# Mutations in an antibody Fv designed against a phosphopantetheine-binding protein

The target was a phosphopantetheine-binding protein from Actinomycetes: MDAEFPAVLRPFLKYAGAGTITPESSLRDLGLDSMRAIELLFAIEDNYRVSLPDELLTDATFATAGSLWAAVDSLRIAS

Starting Fv, with heavy and light chains each numbered sequentially: VH: QVQLVQSGAEVKKPGASVKVSCKASGYTFGISLMHWVRQAPGQGLEWMGYIIALIIKTKYNEKFKGKATMTSDTSASTAYMELSSLRSDDTAVYYCARGRRHYTPMDYWGQGTTVTVSS VL: DIVMTQSPSTLSASVGDRVTITCKASQSVSSFLAWYQQKPGKAPKLLISDASTLQSGVPSRFSGSGSGTEFTLTISSLQPDDFATYFCQQYYNVPRTFGQGTKLEIK

A model of the two together, with the target as the first chain:
Amino acid sequence: MDAEFPAVLRPFLKYAGAGTITPESSLRDLGLDSMRAIELLFAIEDNYRVSLPDELLTDATFATAGSLWAAVDSLRIAS
Amino acid sequence: QVQLVQSGAEVKKPGASVKVSCKASGYTFGISLMHWVRQAPGQGLEWMGYIIALIIKTKYNEKFKGKATMTSDTSASTAYMELSSLRSDDTAVYYCARGRRHYTPMDYWGQGTTVTVSS
Amino acid sequence: DIVMTQSPSTLSASVGDRVTITCKASQSVSSFLAWYQQKPGKAPKLLISDASTLQSGVPSRFSGSGSGTEFTLTISSLQPDDFATYFCQQYYNVPRTFGQGTKLEIK
Repeated sequence: MDAEFPAVLRPFLKYAGAGTITPESSLRDLGLDSMRAIELLFAIEDNYRVSLPDELLTDATFATAGSLWAAVDSLRIAS
Repeated sequence: QVQLVQSGAEVKKPGASVKVSCKASGYTFGISLMHWVRQAPGQGLEWMGYIIALIIKTKYNEKFKGKATMTSDTSASTAYMELSSLRSDDTAVYYCARGRRHYTPMDYWGQGTTVTVSS
Repeated sequence: DIVMTQSPSTLSASVGDRVTITCKASQSVSSFLAWYQQKPGKAPKLLISDASTLQSGVPSRFSGSGSGTEFTLTISSLQPDDFATYFCQQYYNVPRTFGQGTKLEIK
């Protein structure tokens, strides 16, 4: 998981506070609801210049910080 | 099938305002971008900005800040663009166009709304 | 702002010709480039996304290539339905910007 990814997540996680976000961290347990998940999606897409295909917009993808990062990482362009 | 239907042509005097509507169907309206694009008579295309209806997020081309206000009604699947303090050089065709996400092109377009500003 | 410059501004060609339109960006836009076709009195229609991806329902005689700052749209064998104005557009940065257009006319 990219070292900067937790900073991208934190504004959308109501209960994260200053705590450590790890790949295993449950996004729902940290306060990600359905509206915040949509806002997070657009923030991620803007930050990483990607567009997640609809097939990846699933509960499994948004389950943990790690699963969400894996979806983003799979779409990044290797130069 | 995605469809964008815009409100009809408007003729306005300088100093007036106009509000153009764009009703969307055939997709999930609130999680896609709705762009607004201007085309003056005989001219090219000019991006004005977008709105993401569900999260009420807007981004404006700096050129149109203060001139254009983009709003939406998610329950009616309708985007709006209001032009204020109209001048004759605001005469153009105004298009709404859907972008699926931030880094996608405008894949579906409304039919355009002609706004004519004349004294 | 990223300036998109198309060449030529007007192109005269005959049915059956191979036609190439060039679009240059003032800075890299990676592959975030689209091509649109517009006929008089009609809205633009998306032809090509991501520099080279053909939109569903667009004839295979249309193709796109390029990345970074230089892009081309090619029509391999011009048909009567292809006489229109063509625009490139970058979606790498805000504001989104279009080229000035290329009017393709029948010779």

All structures and binding effects were predicted from computer-generated interfaces, and none was measured.

1. In the heavy I55E/T104Y variant, the predicted hold on the target was weaker than in the starting design. Heavy I55, in CDR-H2, had packed against target I38, E39 and F42, while heavy T104, in CDR-H3, had only grazed target S51. The variant could not be placed reliably. A carboxylate probably suited this nonpolar patch and its neighboring glutamate poorly, although the tyrosine may have shared the blame.

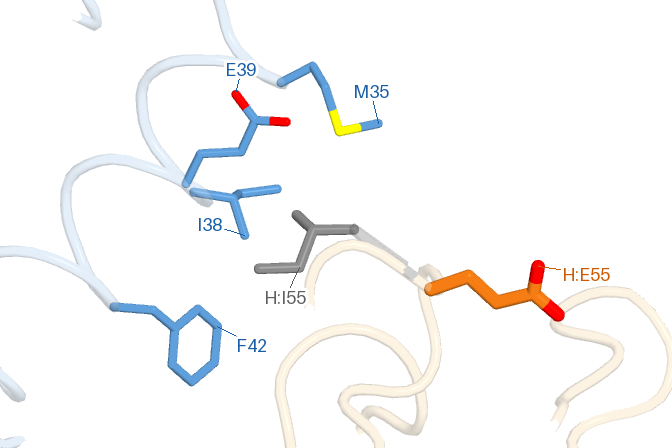
Heavy I55E, laid onto the earlier design's pose near target I38, E39 and F42, with the old side chain gray, the new one orange and target residues blue. The close-ups each come from a single predicted structure, whose polar contacts are dashed; the text follows the consensus of the predictions, so the two can differ.

2. Following heavy R101W, the Fv was predicted to bind far more weakly. This CDR-H3 arginine had lain against target F42, E45 and S51 and formed salt bridges with target E45 and D54. No dependable pose emerged with tryptophan, whose rigid, neutral ring presumably could not replace a flexible cation between acidic side chains.

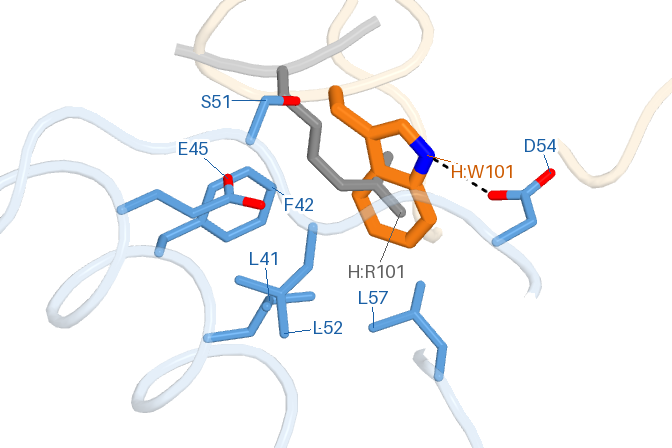
Heavy R101W with target F42, E45, S51 and D54.

3. Heavy I31V was combined with light Y92M, and the outcome was a decline in predicted binding. Heavy I31, in CDR-H1, had rested on target I38. Light Y92, in CDR-L3, had packed against target R49 and made a backbone hydrogen bond to it. Both replacements offered less surface for packing, but the new binding geometry was uncertain and neither could be singled out.

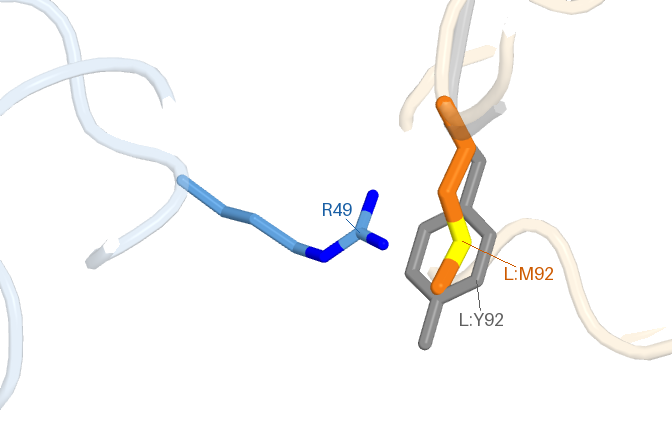
Light Y92M with target R49.

4. In the variant carrying heavy H102T and light N93D, the computed hold was far stronger. In CDR-H3, heavy H102 had leaned on target F42, whereas threonine packed against target E45 and hydrogen-bonded to it through both side chain and backbone. A small hydroxyl donor plausibly suited that carboxylate. In CDR-L3, light N93 had hydrogen-bonded to target R49, which aspartate only brushed. Heavy K57 gained a salt bridge with target D46, heavy Y103 left that aspartate and gained a backbone hydrogen bond to target S51, and heavy L33 lost its packing on target F42. Both mutations were carried forward in the best design so far.

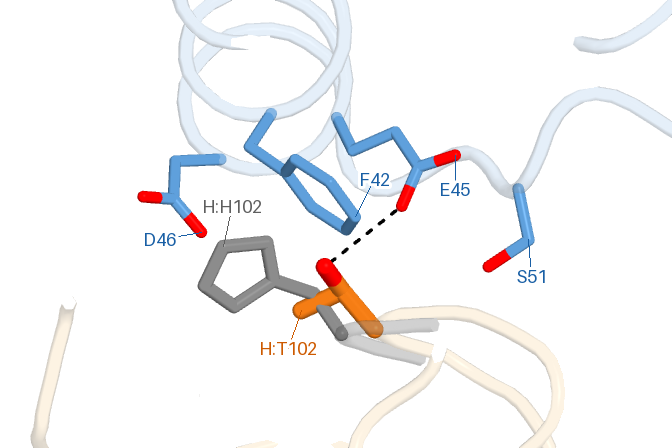
Heavy H102T with target F42, E45, D46 and S51.

5. Following heavy I31N, the Fv was expected to bind more weakly than the best design so far. Isoleucine had packed against target I38, but asparagine merely skimmed target F42. Heavy T102 lost its hydrogen bonds to target E45, and heavy K57 its salt bridge, although heavy L33 and Y103 recovered their earlier contacts. A polar amide seemed a poor match for this hydrophobic surface.

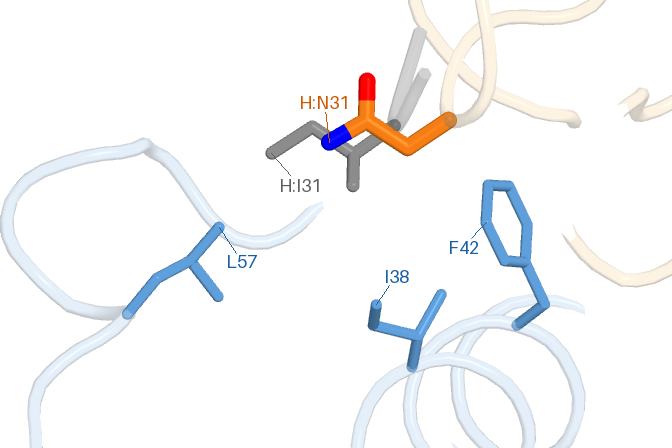
Heavy I31N with target I38, F42 and L57.

6. The mutation heavy L54M was made in CDR-H2, with essentially no change in predicted binding. Methionine covered target M35 and I38 as leucine had, suggesting that either nonpolar side chain could serve there. Leucine was retained.

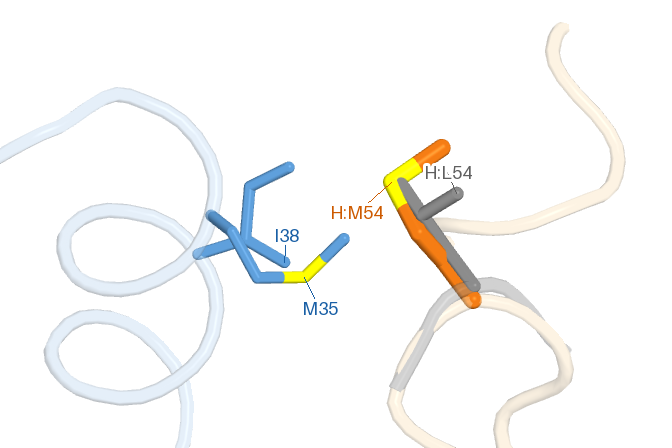
Heavy L54M with target M35 and I38.

7. In the heavy R100Y/Y103R variant, the modelled hold was far weaker. Of these CDR-H3 residues, R100 had made only glancing contact with target L52, P53 and D54, while Y103 had packed against target E45 and R49 and made a backbone hydrogen bond to target S51. No trustworthy pose was obtained. Placing an arginine near target R49 may have caused repulsion, but that effect was not isolated.

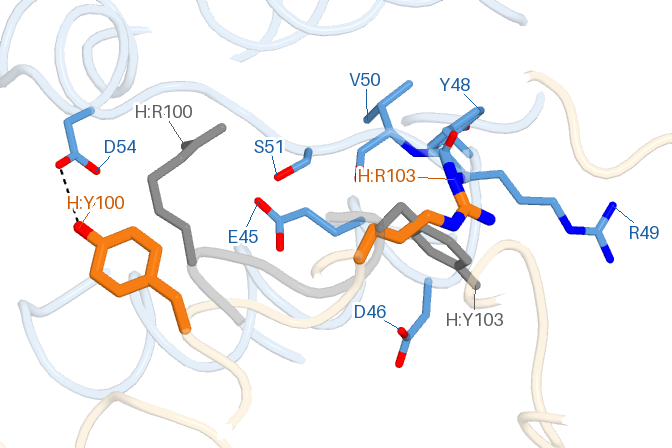
Heavy R100Y/Y103R with target E45, R49, S51 and D54.

8. Following heavy L54Y/Y103R, the Fv was predicted to bind far more weakly. Its position on the target was unresolved. The loss of heavy Y103 beside target R49, shared with the preceding variant, was a likely cause. However, a bulky tyrosine might also have fitted badly where heavy L54 had met target M35 and I38.

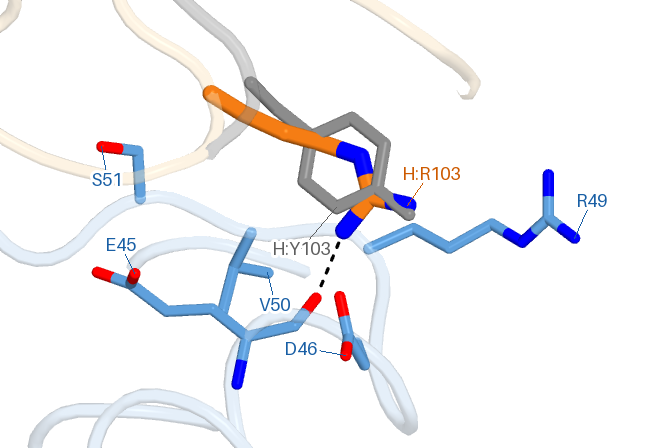
Heavy Y103R with target E45, D46, R49 and S51.

9. Heavy R101P was paired with light Y92L, and the outcome was a steep decline in computed binding. Proline removed the charge that had paired with target E45 and D54, and may also have distorted CDR-H3. Leucine removed the aromatic ring beside target R49. The new contacts could not be assigned with confidence, though variant 2 suggested that losing the arginine might have been enough.

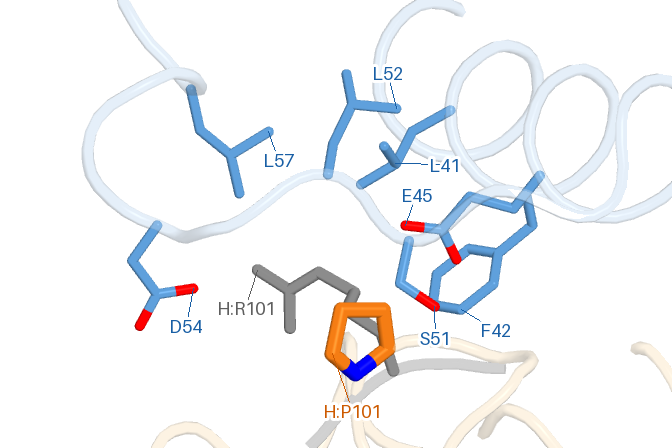
Heavy R101P with target F42, E45, S51 and D54.

10. In the light D93E variant, the predicted hold was about the same. Glutamate, like aspartate, made only marginal contact with target R49, so its extra reach apparently added nothing. Aspartate was retained.

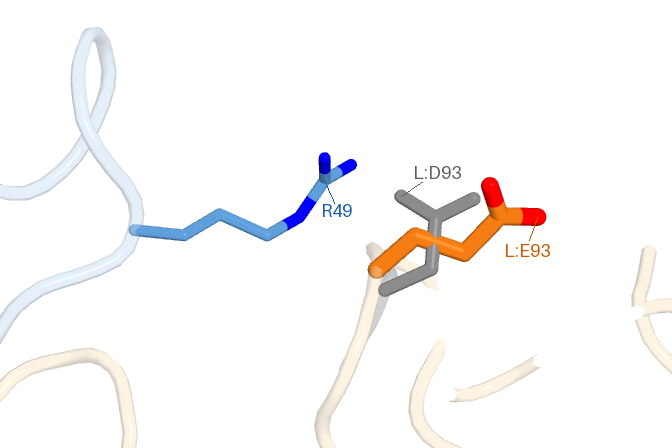
Light D93E with target R49.

11. Following the reversion heavy T102H, the Fv was computed to bind far more weakly. Histidine returned to target F42, and the threonine's packing and hydrogen bonds with target E45 disappeared. Heavy L33 regained target F42, but heavy K57 lost its salt bridge with target D46. Because light D93 remained in place, this comparison pointed to threonine as the main source of the gain in variant 4.

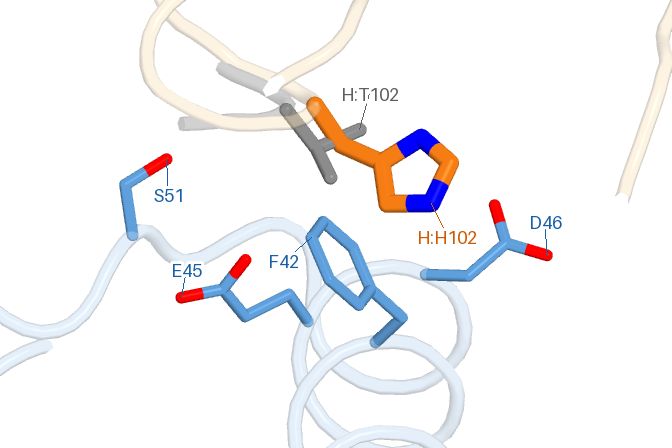
Heavy T102H with target F42, E45 and D46.

12. The mutation heavy R100L was made, and the outcome was an improvement in predicted binding. The arginine had formed a salt bridge with target D54 in the starting design, but by now only grazed target L52, P53 and D54. Leucine itself scarcely reached target D54. Its neighbors gained, however: heavy R101 hydrogen-bonded to the backbone of target L52, and heavy T102 made a backbone hydrogen bond to target S51. The benefit thus seemed indirect, perhaps from a better-seated loop. This became the best design so far.

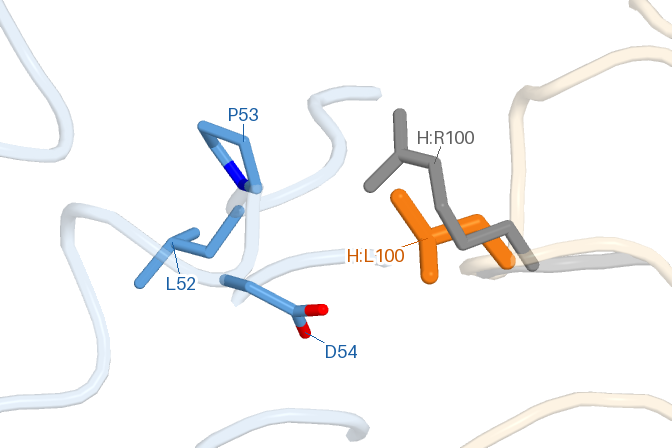
Heavy R100L with target L52, P53 and D54.

13. In the light Y92R variant, the expected hold was weaker. Arginine preserved the packing and backbone hydrogen bond with target R49, but brought a like charge close to it. The repulsion probably outweighed a new salt bridge between light D93 and the same target residue.

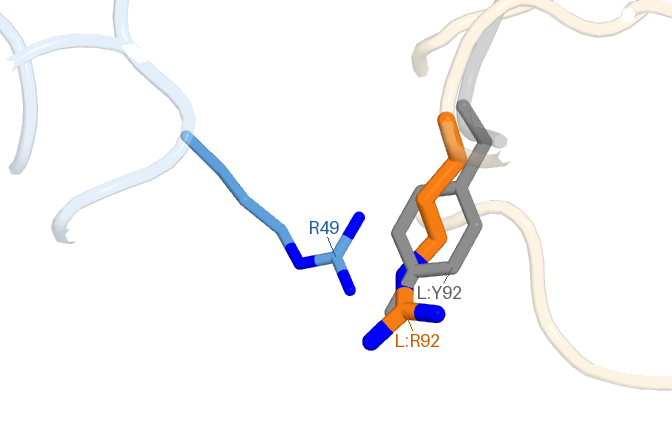
Light Y92R with target R49.

14. Following heavy I31F, the Fv was predicted to bind far more weakly. Phenylalanine still lay against target I38, but the CDR-H3 contacts shifted. Heavy R101 lost its packing on target F42 and its hydrogen bond to target L52, and heavy T102 lost its backbone hydrogen bond to target E45. A salt bridge from heavy R101 to target E45 and added packing of heavy Y103 against target E45 and D46 did not compensate. The larger ring may have nudged the Fv out of register.

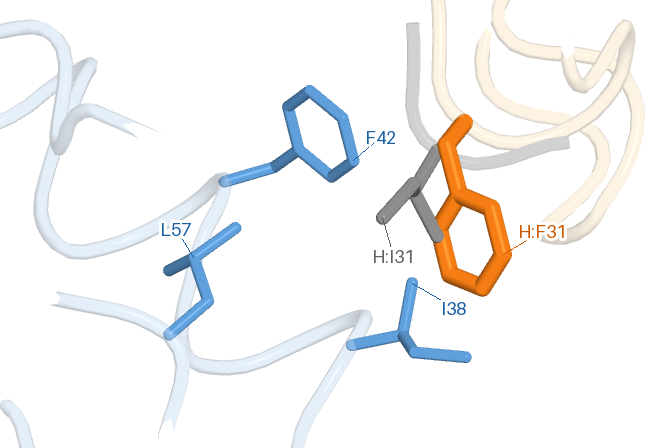
Heavy I31F with target I38, F42 and L57.

15. The mutations heavy K57Y/Y103R were introduced, and modelled binding declined sharply. Tyrosine removed the CDR-H2 charge that had paired with target D46, and arginine again replaced the ring beside target R49. No reliable arrangement of the complex was found. Every variant containing heavy Y103R had fared badly, which cast suspicion on it, although it was never tested alone.

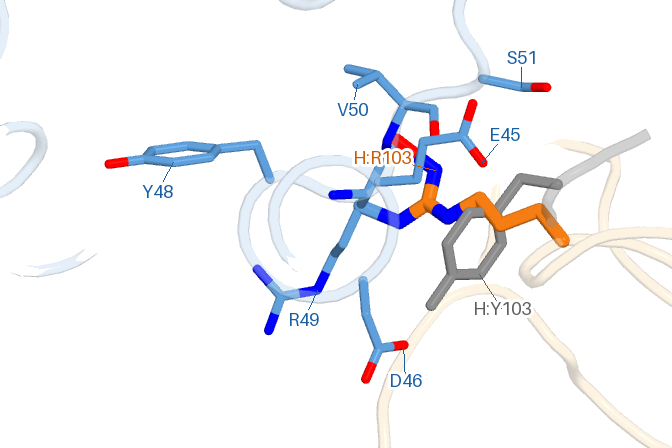
Heavy Y103R with target D46, R49 and S51.

16. In the heavy I55L/L100I variant, the predicted hold was far weaker. Heavy L55 kept the packing against target I38, E39 and F42, while heavy I100 had no persistent target contact. Heavy T102 lost its hydrogen bonds to target E45, and heavy R101 gained a salt bridge there but no longer packed against target S51. Branching nearer the backbone at heavy position 100 may have unsettled the loop, though the altered shape at heavy position 55 could also have contributed.

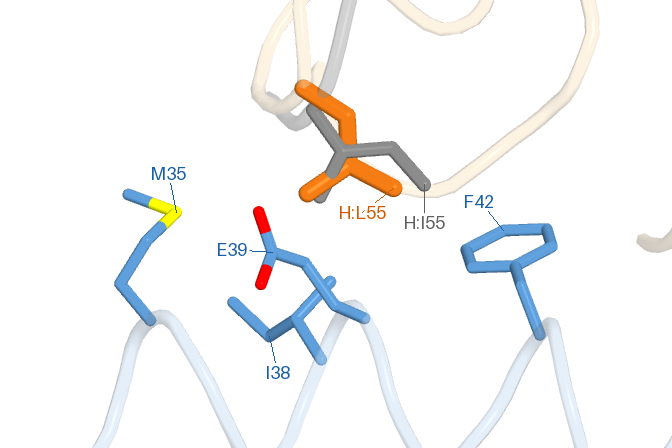
Heavy I55L with target I38, E39 and F42.

The best design overall was variant 12, which carried heavy R100L/H102T and light N93D. It had a confidently modelled interface and was predicted to bind far more strongly than the starting design.

Final sequence: VH: QVQLVQSGAEVKKPGASVKVSCKASGYTFGISLMHWVRQAPGQGLEWMGYIIALIIKTKYNEKFKGKATMTSDTSASTAYMELSSLRSDDTAVYYCARGLRTYTPMDYWGQGTTVTVSS VL: DIVMTQSPSTLSASVGDRVTITCKASQSVSSFLAWYQQKPGKAPKLLISDASTLQSGVPSRFSGSGSGTEFTLTISSLQPDDFATYFCQQYYDVPRTFGQGTKLEIK

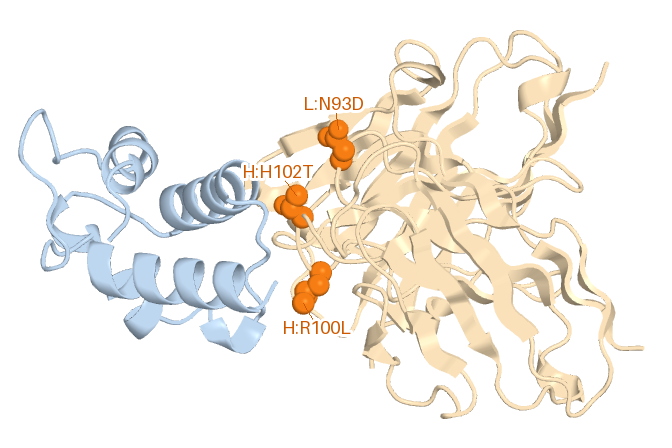
The whole final complex, with the target pale blue, the Fv pale orange and the side chains of heavy R100L/H102T and light N93D as orange spheres.

The predictions favored medium-sized nonpolar side chains over the helical patch of target M35, I38 and F42, supplied by heavy I31, L33, I52, L54 and I55. Methionine was tolerated at heavy position 54, whereas heavy position 31 did better with isoleucine than with an amide or an aromatic ring.

On the neighboring polar surface, they favored cations at heavy K57 and R101, facing target D46 and D54 respectively, and a small hydrogen-bonding residue, heavy T102, at target E45. Leucine at heavy position 100 appeared to help CDR-H3 hydrogen-bond to target S51 and L52. Target R49 was best accommodated by neutral aromatic residues: heavy Y103, light F32 and light Y92.

The predictions argued against adding positive charge beside target R49, replacing heavy R101 and, less certainly, placing an acid near target E39 and F42. They also argued against disturbing the hydrogen bonds between heavy T102 and target E45, whose loss consistently accompanied weaker predicted binding, even when the mutations lay elsewhere and looked conservative.